# Mutations in an antibody Fv against a DUF465 protein

The target is a DUF465 domain-containing protein from an Acidobacteriota bacterium. Its site is a helical surface that mixes charged and hydrophobic side chains.

Target sequence: MELADPEIRNILLDESDEFLGLVRQHAGFECRLEELAKMPAPTEEEWIEEIQLKKHKLVLKDQMATLIRDYRREKLAVTH

Starting Fv: VH: EVKLVESGGDLVKPGGSLKLSCAASGFTFSKDTMSWVRQTPDKRLEWVATISKTGNEKYYPDSVKGRFTISRDNAKNTLYLQIDSLKSEDTAIYFCAREKLDDPNGYWGQGTSVTVSS VL: DIVMTQSPATLSVTPGDRVSLSCRASQTLSFLVHWYQQKSHESPRLLIKFASTSLSGIPSRFSGSGSGSDFTLSINSVEPEDVGVYYCQNTFTDFLTFGGGTKLEIK

Predicted structure:
């Protein structure tokens, strides 16, 4: 039986320091993006920061997805 | 079975020192980040120290920084807390706790009581 | 500095009641919150990890919800054995800050 992504995420939250670190970093970027969105008159530097944080959030999401796929692949290799 | 057993709590005078121990079994101690948390008489929970798996990184709140030292001996499956320059505010039950939640039972030990009194 | 604010401080209920315990963080934490139960003369016990994931052996009447800065622990039918203090804890950083607790008692 193949594990679903939410099940693998819960396993990795418990077993992988790397995965937990990515989740914490992603949450930190979300916190900063919320602060930036509340600014009534952002500076050019703050506007650039918002764009960069959105890009970095996508990178973190891809890294998390890669760890999930690697875990699933490892489980399939053991069963074959 | 995961088991954490704290010891070394005692009655001490202000300015004194104690060393608390936590004996761990039933899990791979060296793969777990460990913490000390204390419960004060008013039932508040207060984090006082965290140590990384290898012991290379240690973290403390400002209230105890410079007075408390967390350490571990992975060969003996034992966590330590050296508490120096004790103050009445340090009176509490001290628990050790593991960070990893991959076991069906997340664990705190039973605690060891420290009383700081003249 | 992350502050975890729990409300109410005390909750008096009748067995069978459905109750909700509130935990609010001073900043967004995503789902990085744990819930603990402490019964009289016992160590705290982990009930819910990462906002909504139940531990094995925890009665199904306990559930967690929330994301961002507002988190809720729900008990869908309180039993007398649920008397105790409930704590939320942020796990967003290496600083493991706790809420002040909600005392659950039977009327």
């Amino acid at each position: 039986m193949e594990l679903a992504d939410p099940e693998i995420r819960n396993i990795l939250l418990d077993e992988s320091d790397e995965f937990l670190g990515l989740v914490r970093q992603h949450a930190g970027f979300e916190c900063r993006l919320e602060e930036l969105a509340k600014m009534p008159a952002p500076t050019e530097e703050e506007w650039i920061e918002e764009i960069q944080l959105k890009k970095h959030k996508l990178v973190l999401k891809d890294q998390m997805a890669t760890l999930i796929r690697d875990y699933r692949r490892e489980k399939l290799a053991v069963t074959h | 079975e995961v088991k954490l057993v704290e010891s070394g709590g005692d009655l001490v005078k202000p300015g004194g020192s104690l060393k608390l121990s936590c004996a761990a079994s039933g899990f791979t101690f060296s793969k777990d980040t460990m913490s000390w948390v204390r419960q004060t008489p008013d039932k508040r929970l207060e984090w006082v120290a965290t140590i990384s798996k290898t012991g290379n990184e240690k973290y403390y709140p400002d209230s105890v920084k410079g007075r408390f030292t967390i350490s571990r001996d992975n060969a003996k499956n034992t966590l330590y807390l050296q508490i120096d320059s004790l103050k009445s505010e340090d009176t509490a039950i001290y628990f050790c706790a593991r960070e990893k939640l991959d076991d069906p039972n997340g664990y705190w030990g039973q605690g060891t009581s420290v009383t700081v009194s003249s | 500095d992350i502050v975890m604010t729990q409300s109410p401080a005390t909750l008096s209920v009748t067995p069978g009641d459905r109750v909700s315990l509130s935990c609010r963080a001073s900043q967004t934490l995503s789902f990085l919150v744990h819930w603990y139960q402490q019964k009289s003369h016992e160590s705290p016990r982990l009930l819910i990890k990462f906002a909504s994931t139940s531990l094995s052996g925890i009665p199904s009447r306990f559930s967690g919800s929330g994301s961002g800065s507002d988190f809720t622990l729900s008990i869908n039918s309180v039993e007398p054995e649920d008397v105790g203090v409930y704590y939320c804890q942020n796990t967003f950083t290496d600083f493991l800050t706790f809420g002040g607790g909600t005392k659950l008692e039977i009327k």

Residues are numbered sequentially along each chain, and those of the binder are labelled VH or VL. All structures and mutational effects come from computation, with no experimental measurement.

## VH Glu99 to Arg

In the starting design, VH Glu99 in CDR-H3 forms a salt bridge with target Arg24. With Arg in its place, the mutant ranks higher and becomes the best design so far. The new side chain pairs with target Asp17 and lies against Leu20, while VH Lys100 gains contact with target Glu15 and the VL Thr93 backbone bonds to target Arg24. These gains apparently outweigh the cost of a positive charge near Arg24.

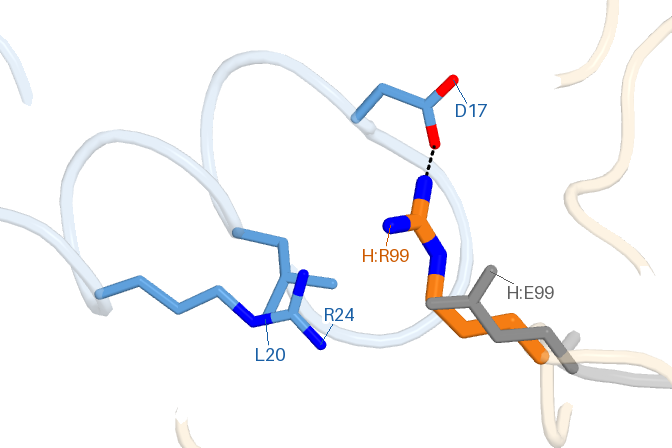
VH Glu99 to Arg beside target Asp17, Leu20 and Arg24, with the old side chain gray, the new one orange and target residues blue. Only one of the repeated predictions is pictured each time, with dashes for its possible hydrogen bonds; the text counts only contacts that most of the models share.

## VL Thr91 to Phe

VL Thr91 in CDR-L3 hydrogen-bonds to target Arg24 through both backbone and side chain. Predicted affinity is higher with Phe, and the mutation is kept. The backbone bond survives, and the ring rests against target Leu20 and Arg24, suggesting that nonpolar contact is worth more here than the hydroxyl's bond.

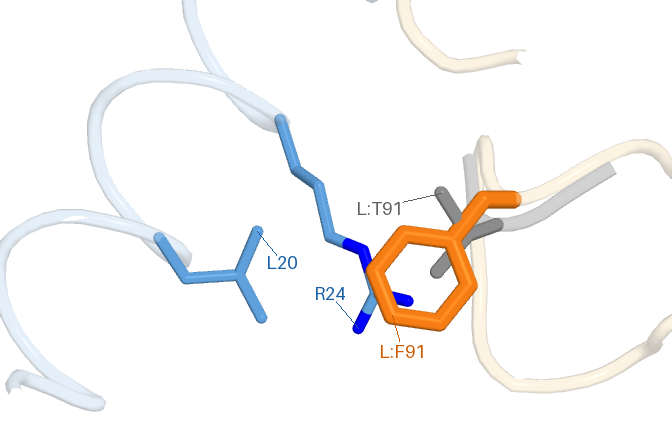
VL Thr91 to Phe, with target Leu20 and Arg24.

## VH Asp102 to Ser and VL Ser30 to Gly

VH Asp102 grazes target Asp14, and VL Ser30 contacts target Ala27. The double mutant is expected to be a stronger binder, and both changes carry forward. VH Ser102 settles against target Asp14, VL Gly30 makes no lasting contact, and VL Phe91 loses its packing against target Arg24. Relief of repulsion between the aspartates is a plausible cause, although neither mutation is tested alone.

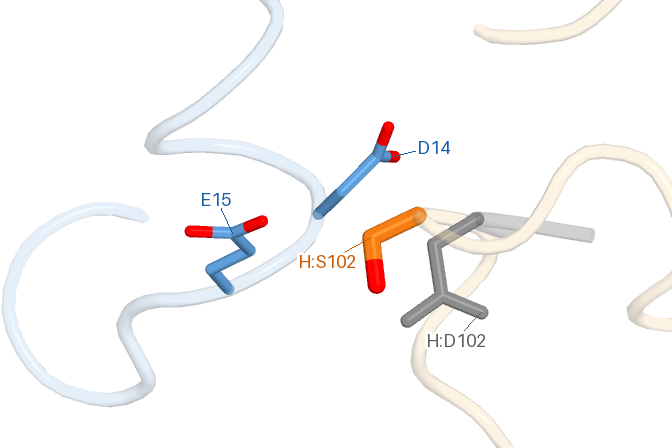
VH Asp102 to Ser, with target Asp14 and Glu15.

## VL Asp94 to Tyr

VL Asp94 in CDR-L3 forms a salt bridge with target Arg24. The Tyr mutant ranks far lower and is discarded. Tyr only brushes Arg24, and new hydrogen bonds from VH Arg99 to the target Leu13 backbone and from VL Thr53 to target Asn10 do not compensate. The lost charge pair is the likely cause.

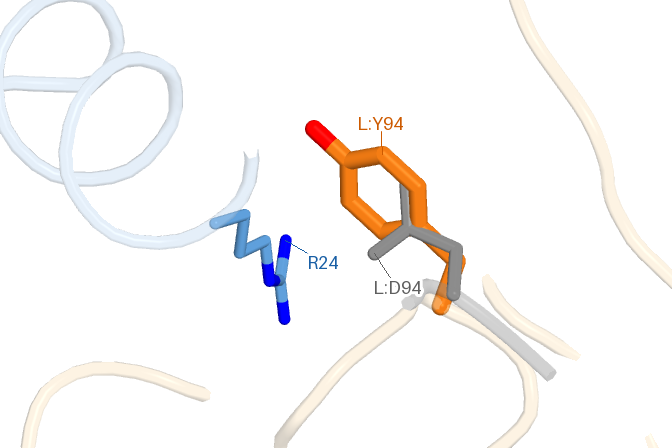
VL Asp94 to Tyr, with target Arg24.

## VH Arg99 to Asp and VH Ser102 to Asp

VH Arg99 pairs with target Asp17 and contacts Leu20, while VH Ser102 meets target Asp14. With Asp at both positions, predicted affinity is lower, so the pair is dropped. Neither aspartate holds a contact, and VH Lys100 loses target Glu15. The target's acidic patch of Asp14, Glu15 and Asp17 probably repels a more negative CDR-H3.

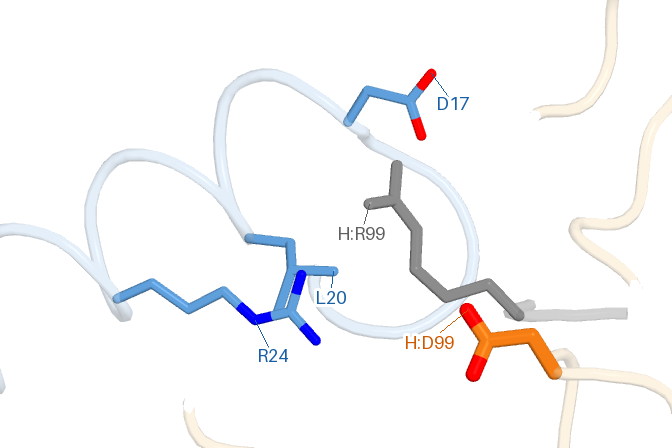
VH Arg99 to Asp, with target Asp17, Leu20 and Arg24.

## VL Leu32 to Ile and VL Phe50 to Pro

VL Leu32 lies against target Arg24, and VL Phe50 against target Leu13. This mutant is expected to be a much weaker binder and is rejected. It cannot be placed reliably on the target, so its contacts are unknown. Proline removes an aromatic ring and may distort CDR-L2, but the branched Ile could also contribute.

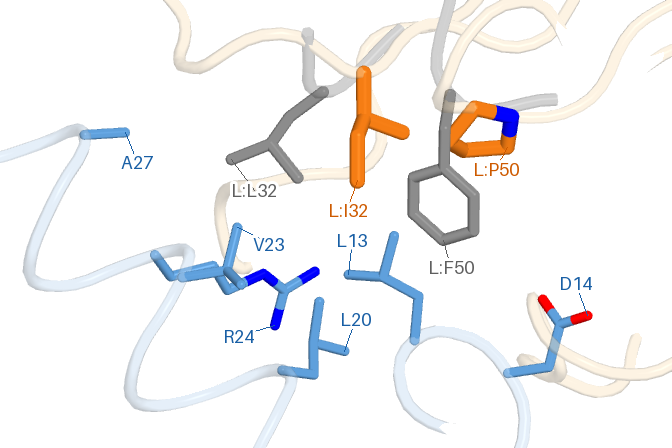
VL Leu32 to Ile and VL Phe50 to Pro, overlaid on the earlier design's pose, with target Leu13, Asp14, Leu20, Val23, Arg24 and Ala27.

## VL Phe31 to Ile

VL Phe31 in CDR-L1 covers target Leu13 and Val23. The Ile mutant ranks about level with the best design so far, and Phe stays. Ile retains only a glancing contact with Leu13, so the full reach of the ring seems dispensable when the replacement is hydrophobic.

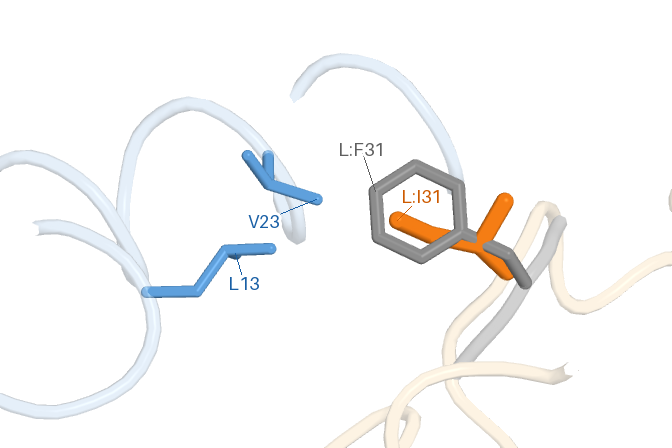
VL Phe31 to Ile, with target Leu13 and Val23.

## VH Ser102 to Thr and VL Asp94 to Thr

VH Ser102 sits against target Asp14, and VL Asp94 pairs with target Arg24. Predicted affinity is far lower with the two threonines, and neither is kept. Each only skims its target partner, although VL Thr53 gains a hydrogen bond to target Asn10. The resemblance to the VL Tyr94 mutant points to the missing salt bridge, without excluding a cost from VH Thr102.

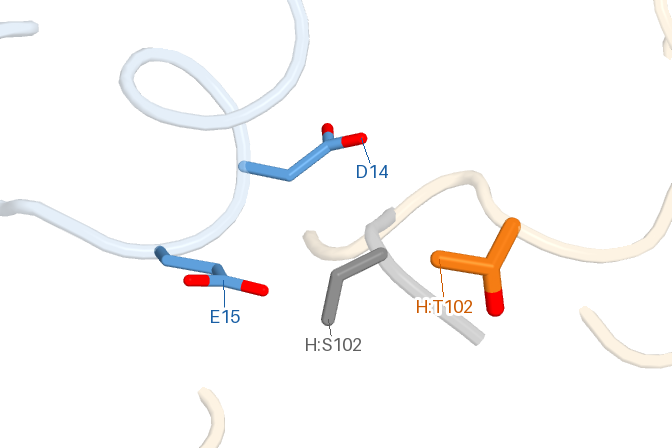
VH Ser102 to Thr, with target Asp14 and Glu15.

## VH Arg99 to Trp and VL Phe50 to Tyr

VH Arg99 engages target Asp17 and Leu20, and VL Phe50 contacts target Leu13. The mutant ranks lower and is set aside. VH Trp99 lies against target Leu20 and Arg24 but cannot form the Asp17 salt bridge, and VH Lys100 loses target Glu15. VL Tyr50 keeps target Leu13 and adds a hydrogen bond to Asp14. The lost charge pair may outweigh the new contacts, though the two mutations are not separated.

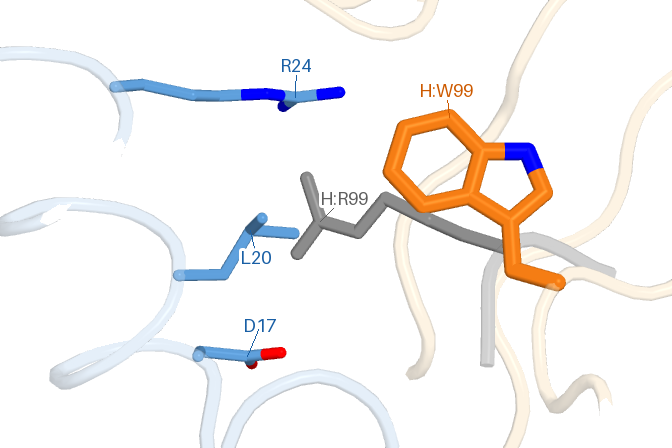
VH Arg99 to Trp, with target Asp17, Leu20 and Arg24.

## VL Thr53 to Ile and VL Thr93 to Ser

VL Thr53 in CDR-L2 just reaches target Asn10, and the VL Thr93 backbone bonds to target Arg24. The mutant is expected to be a stronger binder and becomes the best design so far. VL Ile53 fits against target Asn10, VL Ser93 preserves the backbone bond, and VL Phe50 gains contact with target Leu20. VH Lys100 slips away from target Glu15, and VL Phe92 loses a backbone bond to target Arg24. Closer packing by CDR-L2 may explain the gain, but either mutation could contribute.

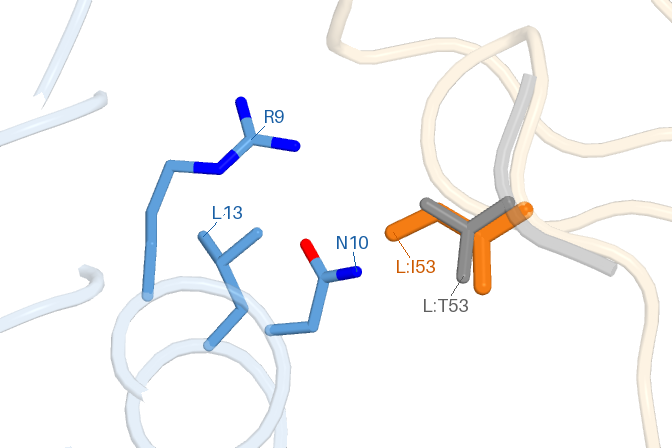
VL Thr53 to Ile, with target Arg9, Asn10 and Leu13.

## VL Leu29 to Val and VL Phe31 to Lys

VL Leu29 makes marginal contact with target Ala27, while VL Phe31 covers target Leu13 and Val23. Predicted affinity is lower for this pair, which is not retained. VL Val29 remains marginal, VL Lys31 finds no stable partner, and VL Phe50 loses target Leu20. Since Ile is tolerated at VL position 31, a charge facing this hydrophobic patch is a likely problem, though the Val may share responsibility.

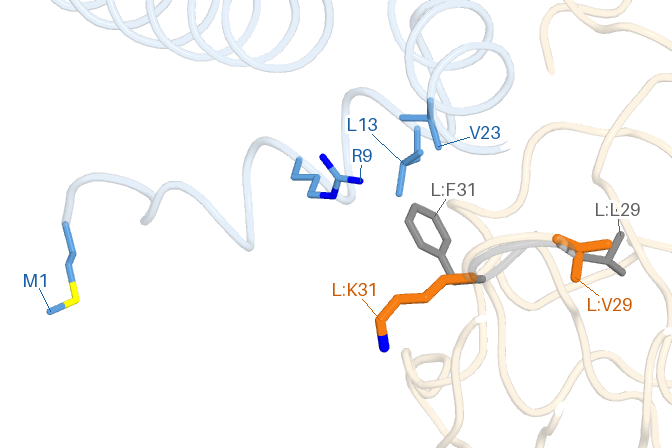
VL Phe31 to Lys and VL Leu29 to Val, with target Met1, Arg9, Leu13 and Val23.

## VH Lys100 to Arg and VL Phe50 to Gln

VH Lys100 lightly contacts target Asp14 and Glu15, and VL Phe50 spans target Leu13 and Leu20. The mutant ranks lower, so both existing residues stay. VH Arg100 hydrogen-bonds to the target Glu15 backbone, and VL Gln50 bonds to target Asn10, keeping Leu13 but losing Leu20. Further bonds link VH Leu101 to target Asp14 and VL Lys49 to target Asn10. One reading is that these polar contacts cannot replace a ring covering the leucines.

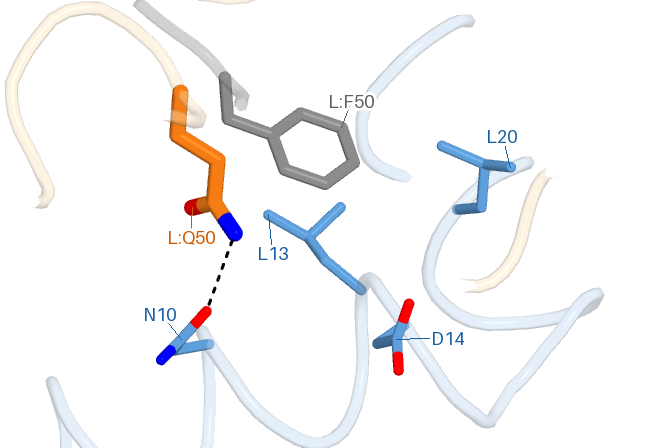
VL Phe50 to Gln, with target Asn10, Leu13, Asp14 and Leu20.

## VL Asp94 to Glu

VL Asp94 supplies the negative partner for target Arg24. With Glu, predicted affinity is essentially unchanged, and Asp is retained. The longer side chain forms the same salt bridge, suggesting that charge matters more than length here.

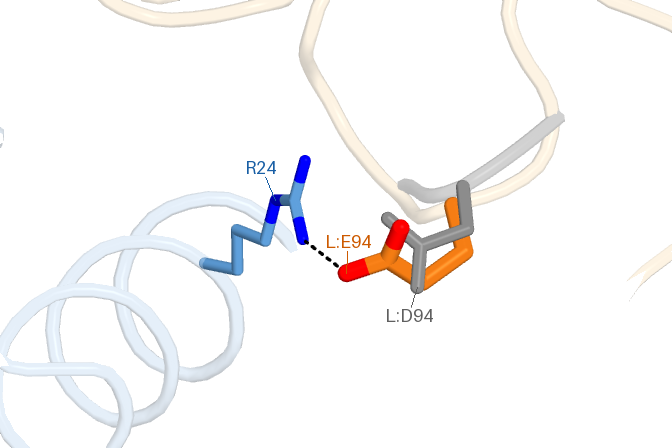
VL Asp94 to Glu, with target Arg24.

## VL Leu29 to Glu

VL Leu29 scarcely reaches target Ala27. The Glu mutant is expected to be a weaker binder and is dropped. Its contact with Ala27 is equally faint, and other contacts even appear, including a hydrogen bond from VL Thr28 to target Glu34. The contacts therefore do not explain the result; a hydrophobic residue here may support the shape of CDR-L1.

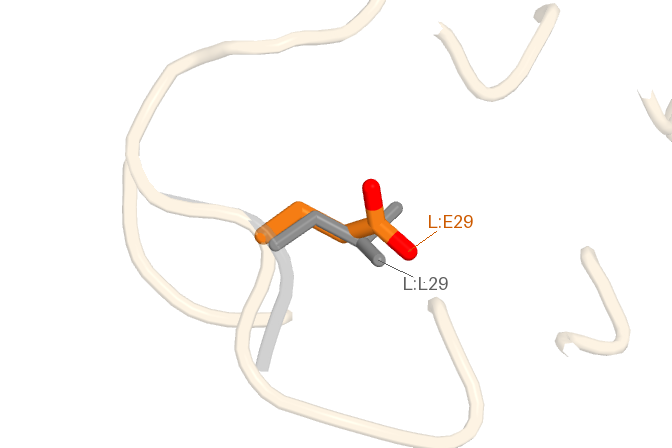
VL Leu29 to Glu, with no target residue near enough to be drawn.

## VL Phe91 to Met

In the best design so far, VL Phe91 rests against target Leu20 and Arg24 and bonds to Arg24 through its backbone. The Met mutant ranks about the same, and Phe remains. Met keeps the backbone bond without the ring's packing, so the contacts do not fully explain why it matches Phe when Thr does not. A larger nonpolar side chain may be enough.

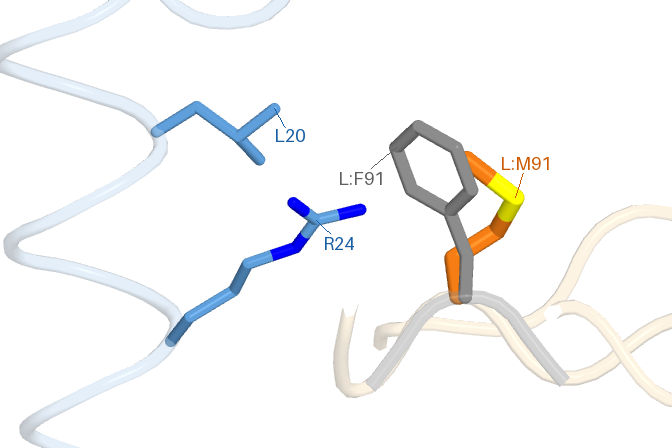
VL Phe91 to Met, with target Leu20 and Arg24.

## The resulting design and what the target favors

The best design overall carries VH Glu99 to Arg and Asp102 to Ser, together with VL Ser30 to Gly, Thr53 to Ile, Thr91 to Phe and Thr93 to Ser. It ranks far higher than the start, and its interface is predicted with moderate confidence.

Final Fv: VH: EVKLVESGGDLVKPGGSLKLSCAASGFTFSKDTMSWVRQTPDKRLEWVATISKTGNEKYYPDSVKGRFTISRDNAKNTLYLQIDSLKSEDTAIYFCARRKLSDPNGYWGQGTSVTVSS VL: DIVMTQSPATLSVTPGDRVSLSCRASQTLGFLVHWYQQKSHESPRLLIKFASISLSGIPSRFSGSGSGSDFTLSINSVEPEDVGVYYCQNFFSDFLTFGGGTKLEIK

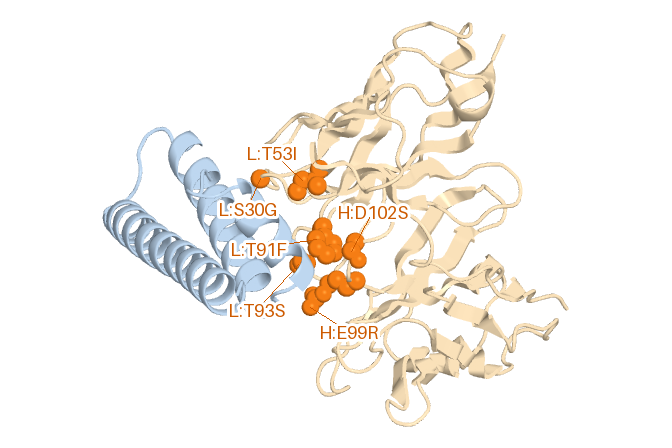
The whole final complex, with the target pale blue, the binder pale orange and side chains that differ from the start as orange spheres.

The predictions favor matched charges around a hydrophobic center. Target Arg24 is best served by Asp or Glu at VL position 94, alongside backbone hydrogen bonds from VL positions 91 and 93. The target's acidic patch favors Arg at VH position 99, which joins VH Lys53 at target Asp17, while VL Lys49 pairs with target Asp14. Target Leu13, Leu20 and Val23 favor nonpolar partners: Phe at VL position 50, Phe or Ile at VL 31, and Phe or Met at VL 91. VH Ser102 and VL Ile53 also appear suitable, although the evidence for them, as for VL Phe50, comes from paired mutations.

The predictions argue against removing the acid at VL position 94, placing acids at VH positions 99 and 102, or charging VL position 29. Paired mutants also caution against Trp at VH 99, Lys at VL 31, and Pro or Gln at VL 50. Extra hydrogen bonds alone are a poor guide, since several mutants gain them and still rank lower.